# Mutational analysis of a minibinder against a bacterial lyase family enzyme

The target was a bacterial catechol 2,3-dioxygenase-like lactoylglutathione lyase family enzyme.

Target sequence: MDWKLEVLVIPVSDVDRAKEFYAGKLGFSLDTDFAPNEHFRVVQVTPPGSACSIVFGKGLPTGSQMKGCQFVVADIAAAADQLTGAGIEHSGMVHFADGAQTPGRDPQDADYGTFVFFDDPDGNTWSVQQGKR

Starting binder sequence: EEEGEEGEEGEEEEEEFFEELMREAERFYKAFKELKKENPNLDLNDFEEEFMLYVAAKLDELMEELGLSEERALEWMWKIWLLLRAFRREERQ

Backbone model:
């Protein structure tokens, strides 16, 4: 039986700022932005090509800052350029050598060997990994 | 002990209200499907928004009249939202 991760709920302190970051700067599809009252708001965005959505808002079941979640992309240099063009601070392309994070693309350009790290405005952390082309 | 017993009974009563809201969501969705047969342009998003407005109003009443905590009301709102996502997936089929 297949298991599919459908929704990732992340904590934010300013819903409009988060919406601008994910839907605006990152260009994720805005599926829903709905507030039935002043205590509950759901904003759902979906990364291009993803079946999993990111949800944030007000009154949602979240914990501390989200860490350790990862996107996979077909072209990590293009992803890094997209982050830069959107004014999003990031690590640049990095790889791991001898257990250390090392600047630059993986020397062998192996699938899954190159990463970019960035944070959202609330300190939720993301990694982006070069997948298969 | 009385506080413990009353708190436990209050939780069971709150769950019964929640279960009725879930049954109402299922009934509203069933009604939506019947209406869509005659009005194919009906949008599931409009149904979801209308139902969540009803749920929010109902939970506000329970908070004011029966002392339902805001934390509990928000938990119910979220779970009902998850049910509505199940209806979205059925519509995509």
């Amino acid at each position: 039986m297949d298991w599919k991760l459908e929704v990732l709920v992340i904590p934010v302190s300013d819903v409009d700022r988060a919406k601008e970051f994910y839907a605006g700067k990152l260009g994720f599809s805005l599926d829903t932005d709905f507030a039935p009252n002043e205590h509950f708001r759901v904003v759902q965005v979906t990364p291009p090509g993803s079946a999993c959505s990111i949800v944030f808002g007000k009154g949602l079941p979240t914990g501390s800052q989200m860490k350790g979640c990862q996107f996979v992309v077909a072209d990590i240099a293009a992803a890094a350029d997209q982050l830069t063009g959107a004014g999003i601070e990031h690590s640049g392309m990095v790889h791991f050598a001898d257990g250390a994070q090392t600047p630059g693309r993986d020397p062998q350009d192996a699938d899954y060997g190159t990463f970019v790290f960035f944070d959202d405005p609330d300190g939720n952390t993301w990694s982006v990994q070069q997948g298969k082309r | 002990e009385e506080e413990g017993e009353e708190g436990e009974e209050g939780e069971e009563e709150e769950e019964e209200f929640f279960e009725e809201l879930m049954r109402e969501a299922e009934r509203f969705y069933k009604a939506f499907k019947e209406l869509k047969k005659e009005n194919p342009n009906l949008d599931l998003n409009d149904f979801e928004e209308e139902f969540m407005l009803y749920v929010a109003a109902k939970l506000d009443e329970l908070m004011e009249e029966l002392g339902l905590s805001e934390e509990r009301a928000l938990e119910w709102m979220w779970k009902i939202w998850l049910l509505l996502r199940a209806f979205r997936r059925e519509e995509r089929q």

All structures and effects on binding were computed, not measured, with each outcome reflecting how a structure prediction model rated the interface.

## Trial 1: E49D/A56G

E49D/A56G, in binder helix 2, ranked about level with the starting sequence, which remained the working design. The shorter D49 still lay against target F34. G56 gave up alanine's packing on target loop residues P36 and N37, but its backbone hydrogen-bonded to N37, as did binder D60. Such gains may have offset losses in helix 3, where W78 left target V55 and R85 lost its bond to target Q44.

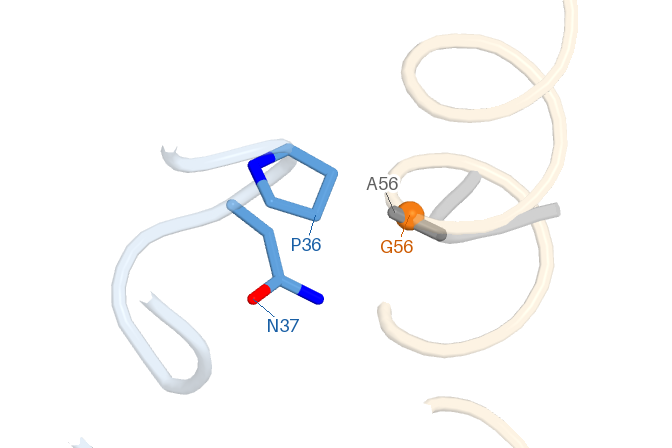
A56G, with the old side chain in gray, the new residue in orange and target P36 and N37 in blue. In every panel, a dashed line is a polar contact in that particular model; the description keeps to bonds found in a majority of the models.

## Trial 2: L74N/R88Q

The helix 3 pair L74N/R88Q ranked far better and became the working design. L74 had only packed against target loop residues H39, F40 and G59. N74 stayed against the latter two and formed hydrogen bonds with both the backbone and side chain of H39, which also exchanged a bond from binder E70 for one from D60. Q88 lost the arginine's bond to target T32. An amide probably suited this partly polar loop, although the trial did not separate the mutations.

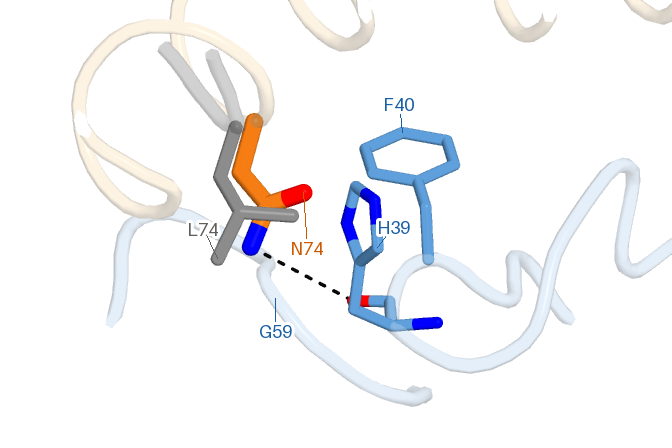
L74N with target H39, F40 and G59.

## Trial 3: L53I

L53I left predicted affinity essentially unchanged and was not kept. Leucine had reached from helix 2 to target F34 and P36, whereas its β-branched isomer met only F34. The contact with P36 from this position therefore appeared dispensable.

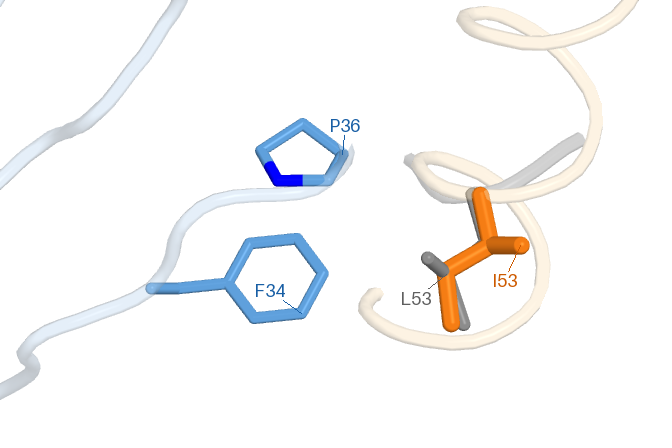
L53I beside target F34 and P36.

## Trial 4: M52V/M63T

M52V/M63T, in helix 2, was expected to reduce affinity and was discarded. M52 had spanned target F34 and F40, while the shorter valine touched F34 and P36. T63 lost a marginal contact with target H39, and binder D60 no longer bonded to that histidine. Methionine's reach toward F40 may have mattered, but either mutation could have been responsible.

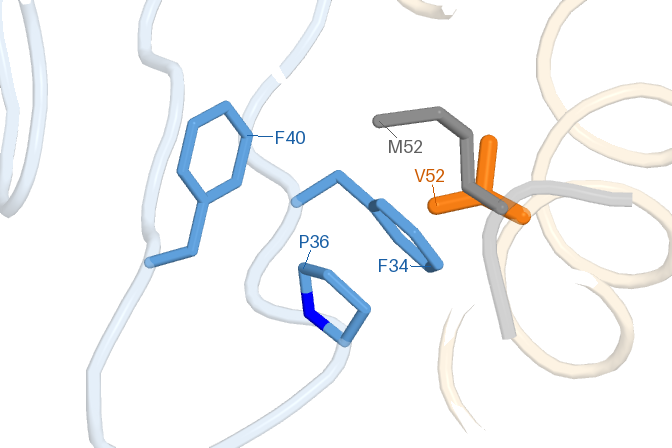
M52V with target F34, P36 and F40.

## Trial 5: A56P

With A56P, the binder ranked far worse. Alanine had rested on target P36 and N37, but the variant could not be placed reliably on the target, so its contacts could not be compared. Proline lacks the backbone NH needed for helical hydrogen bonding and plausibly distorted helix 2.

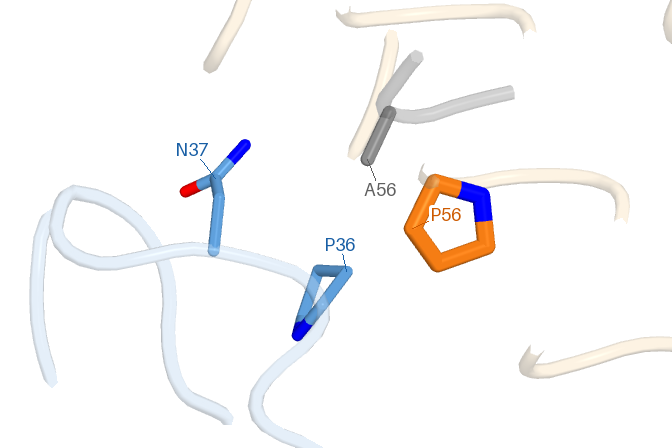
A56P near target P36 and N37.

## Trial 6: N74A

N74A ranked worse than the working design. Alanine retained contact with target G59 but lost the hydrogen bonds to H39 and the packing on F40. Binder D60 and E70 also disengaged from target H39. This single mutation supported the inference that the asparagine side chain helped anchor helix 3 to the loop.

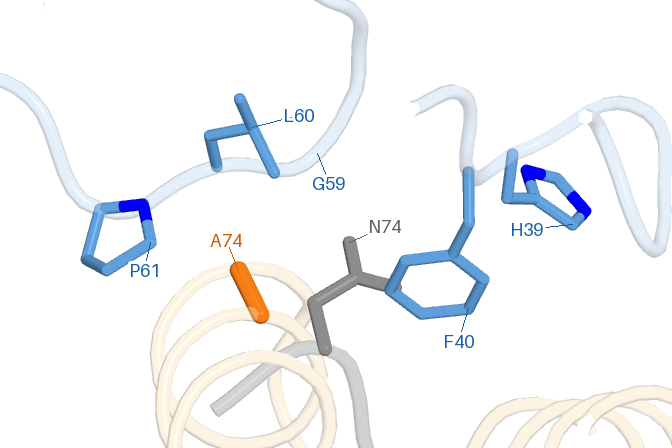
N74A with target H39, F40, G59, L60 and P61.

## Trial 7: E49L/M77F

E49L/M77F lowered predicted affinity and was set aside. L49 touched target F34 as glutamate had. In helix 3, F77 extended methionine's contacts with target P36 and F40 to F34 and V42. However, binder N74 lost its bond to the backbone of target H39, and D60 lost its bond to the same residue. The rigid ring may have gained packing at the expense of polar geometry, though its effect was not isolated.

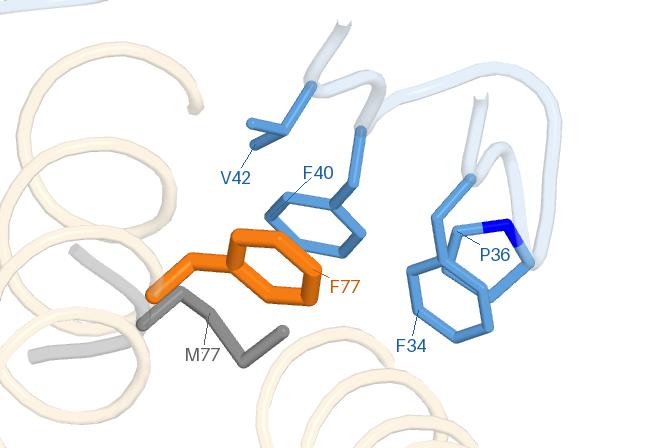
M77F among target F34, P36, F40 and V42.

## Trial 8: A56R

A56R ranked worse, so alanine was retained. Arginine kept the contact with target P36 but not N37. Binder N45 gained a bond to the backbone of target D31, while D60 and N74 lost theirs to the side chain of target H39. A long, charged residue seemed hard to accommodate beside this loop.

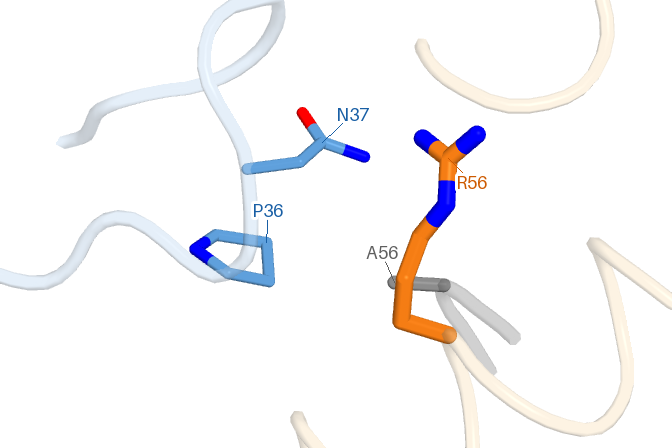
A56R beside target P36 and N37.

## Trial 9: E70Q

E70Q was expected to enhance affinity and was carried forward. This helix 3 residue lay against target H39 both before and after. Binder A56 drew back from target P36 and N37, and D60 lost its bond to target H39, so the contacts did not explain the gain. Removing a negative charge may have helped an acidic binder approach an acidic target.

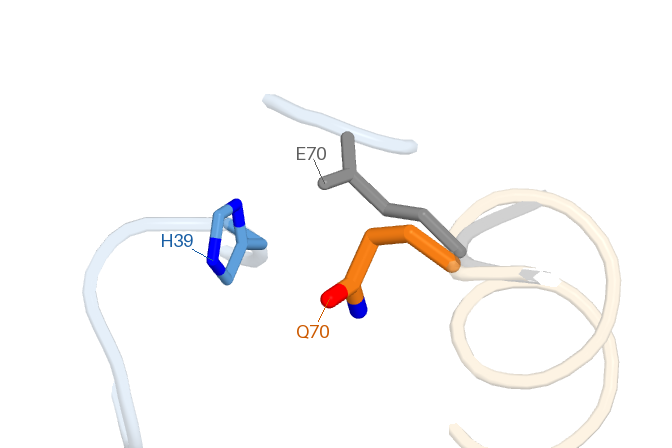
E70Q with target H39.

## Trial 10: L53D/R89K

The combination L53D/R89K ranked worse than the new working design. In helix 3, K89 preserved arginine's salt bridge and packing with target E6. D53, by contrast, lost leucine's contact with target F34 and only grazed P36, and binder M52 left target F40. A carboxylate facing this hydrophobic patch was the likelier cause, although neither mutation was tested alone.

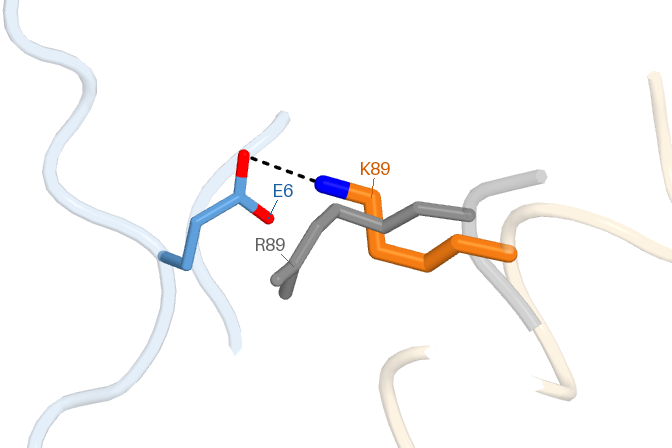
R89K with target E6.

## Trial 11: R85K/R89H

Weaker binding was predicted for R85K/R89H, and both helix 3 arginines were kept. R85 had engaged the backbone and carboxylate of target E6, touched V7 and hydrogen-bonded to Q44; lysine retained only the Q44 bond. H89 lost its position's salt bridge and scarcely reached E6. Leaving that target glutamate without either partner probably contributed to the decline.

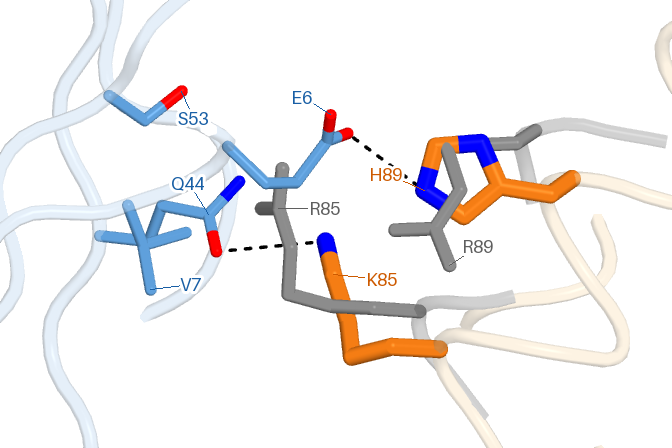
R85K/R89H with target E6, V7, Q44 and S53.

## Trial 12: A86Q

A86Q ranked worse and was dropped. Neither residue at this helix 3 position made a persistent contact with the target. Binder M52 lost its packing on target F40, but no contact at the mutated site accounted for the result.

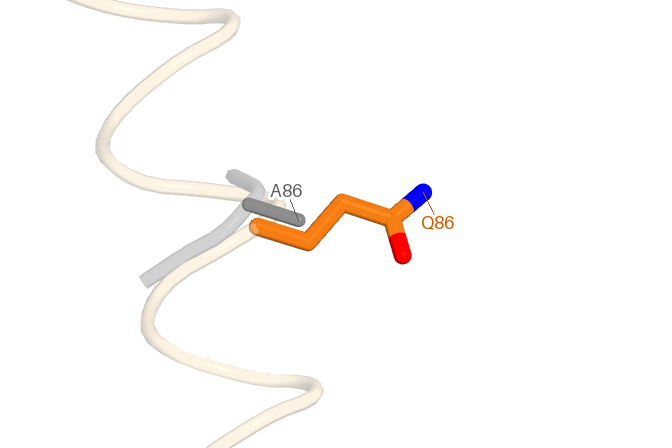
A86Q, with no target residue close enough to be drawn.

## Trial 13: N45S/M52W

N45S/M52W, in helix 2, was expected to reduce affinity sharply. S45 lost a faint contact with target D31. W52 lay against target F34 and P36 rather than F34 and F40, and binder L53 lost both F34 and P36. The bulky indole may have displaced its neighbor while, like valine earlier, failing to engage F40. A contribution from N45S could not be excluded.

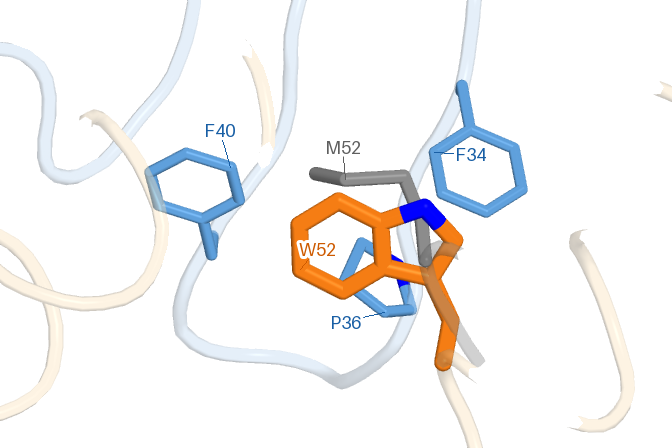
M52W with target F34, P36 and F40.

## Trial 14: E48M/W81F

E48M/W81F ranked better, and both mutations entered the working design. In helix 2, M48 reached target F34, whereas glutamate had made no stable contact. In helix 3, F81 exchanged tryptophan's contacts with target strand residues T32 and V42 for F34, V42 and Q44. Binder R85 added packing on target E6 and Q44, while M52 and L53 withdrew from target F34. The new nonpolar side chains may have fitted around that ring better, but their individual shares were unresolved.

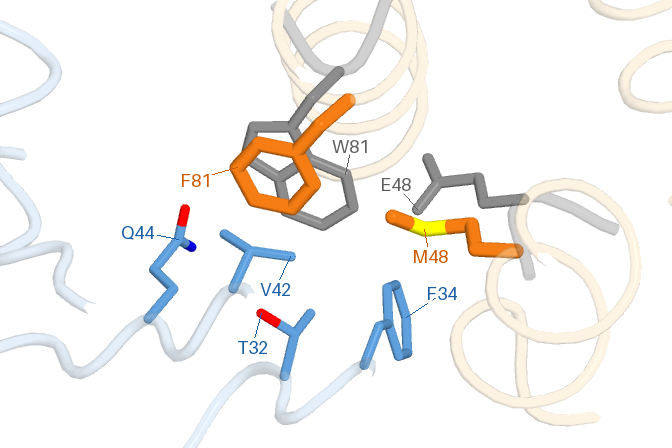
E48M/W81F with target T32, F34, V42 and Q44.

## Trial 15: R89E

The charge reversal R89E made no appreciable difference to the ranking and was not adopted. The salt bridge to target E6 disappeared, leaving only a glancing contact. Binder R85 still paired with E6, which may have made a second positive partner unnecessary.

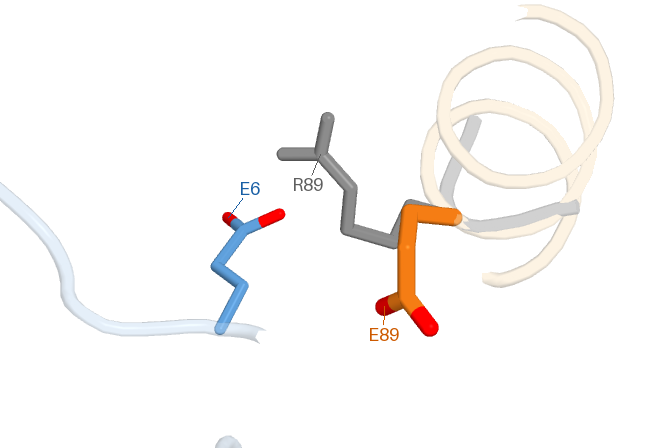
R89E near target E6.

## Trial 16: E49L/F81L

E49L/F81L ranked far worse than the working design. L49 remained on target F34, and L81 kept target F34 and V42 but lost Q44. Binder M48 left target F34, M52 shifted from target F40 to F34, and R85 lost its bond to the target E6 backbone. An aromatic ring at position 81 may have organized these neighbors. However, E49L had also been present in the lower-ranked trial 7 and could have contributed.

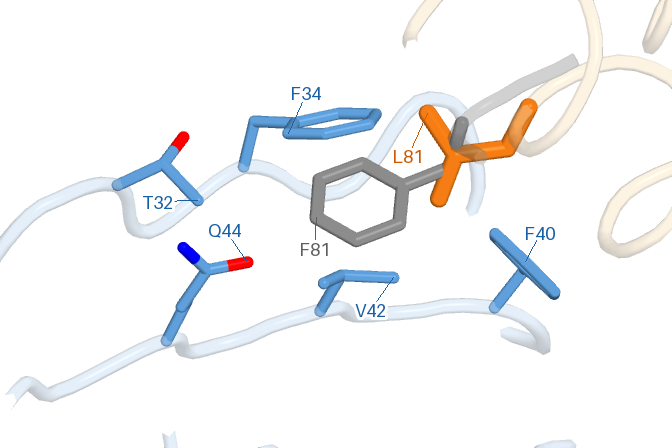
F81L with target T32, F34, F40, V42 and Q44.

## Trial 17: A56L/N74L

A56L/N74L was expected to reduce affinity and was not kept. L56 packed against target P36 and N37, which alanine had only brushed. L74 touched target H39, F40 and G59 but could not supply asparagine's hydrogen bond to the H39 backbone, and binder M48, M77 and W78 each lost some packing. The result agreed with a preference for asparagine at 74, although crowding at 56 was also possible.

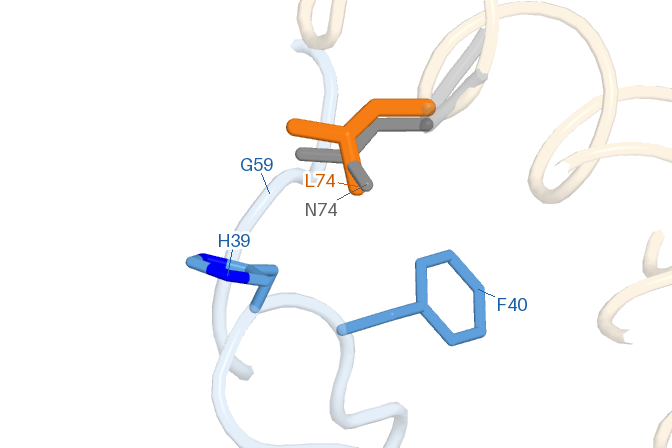
N74L with target H39, F40 and G59.

## Trial 18: R85D/R92M

R85D/R92M, in helix 3, ranked on a par with the working design, which stayed unchanged. D85 kept a hydrogen bond to target Q44 but lost arginine's contacts with E6, V7 and S53, and M92 gave up a salt bridge to target D31. Binder R89 formed new bonds to target S53 and the E6 backbone, suggesting that it took over part of the role of R85.

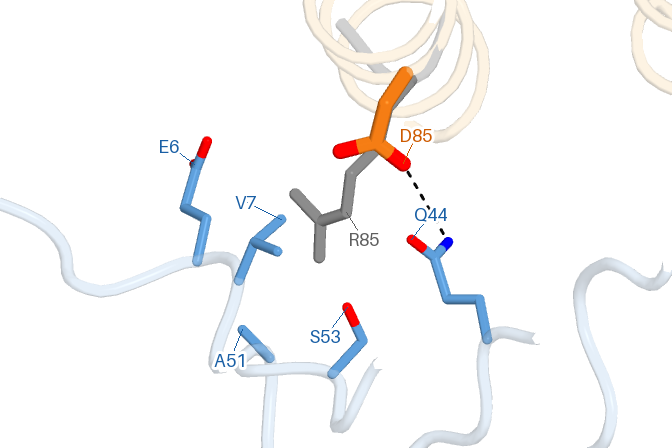
R85D with target E6, V7, Q44, A51 and S53.

## Final design and target preferences

The best design carried E48M/E70Q/N74 in place of L74/W81F/R88Q. It ranked far better than the starting sequence, and its interface was predicted with confidence.

Final binder sequence: EEEGEEGEEGEEEEEEFFEELMREAERFYKAFKELKKENPNLDLNDFMEEFMLYVAAKLDELMEELGLSQERANEWMWKIFLLLRAFQREERQ

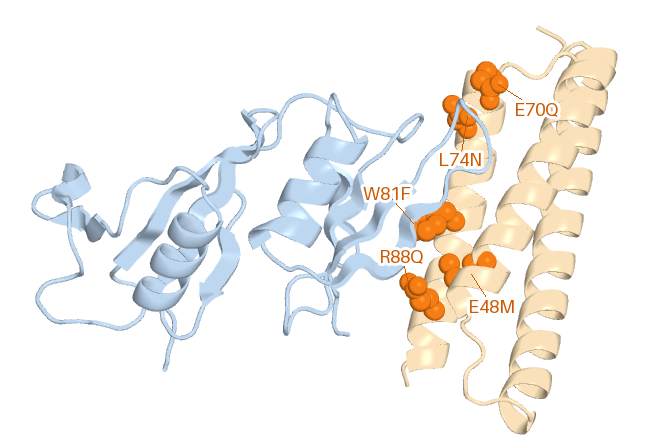
The final complex, with the target in pale blue, the binder in pale orange and side chains that differ from the start as orange spheres.

The predictions favored a hydrophobic center with polar anchors on either side. Binder M48 and an aromatic F81 covered target F34, while nonpolar M52, L53 and M77 together covered target P36 and F40. Binder W78 lay against target V7, V9, F40, V55, L60 and P61, although it was never varied.

At the target H39 loop, the preferred binder residues were neutral amides: asparagine at 74, which bonded to the backbone, and glutamine at 70. Near target E6, an arginine at binder position 85 or 89 appeared sufficient, since variants lacking either held their rank while the one lacking both fell.

The predictions disfavored proline or arginine at binder position 56, alanine at 74 and glutamine at 86. Less certainly, because they were tested in pairs, they also argued against valine or tryptophan at 52, aspartate at 53, phenylalanine at 77 and leucine at 74 or 81. Added packing tended not to help when it came with the loss of hydrogen bonding between binder N74 and target H39.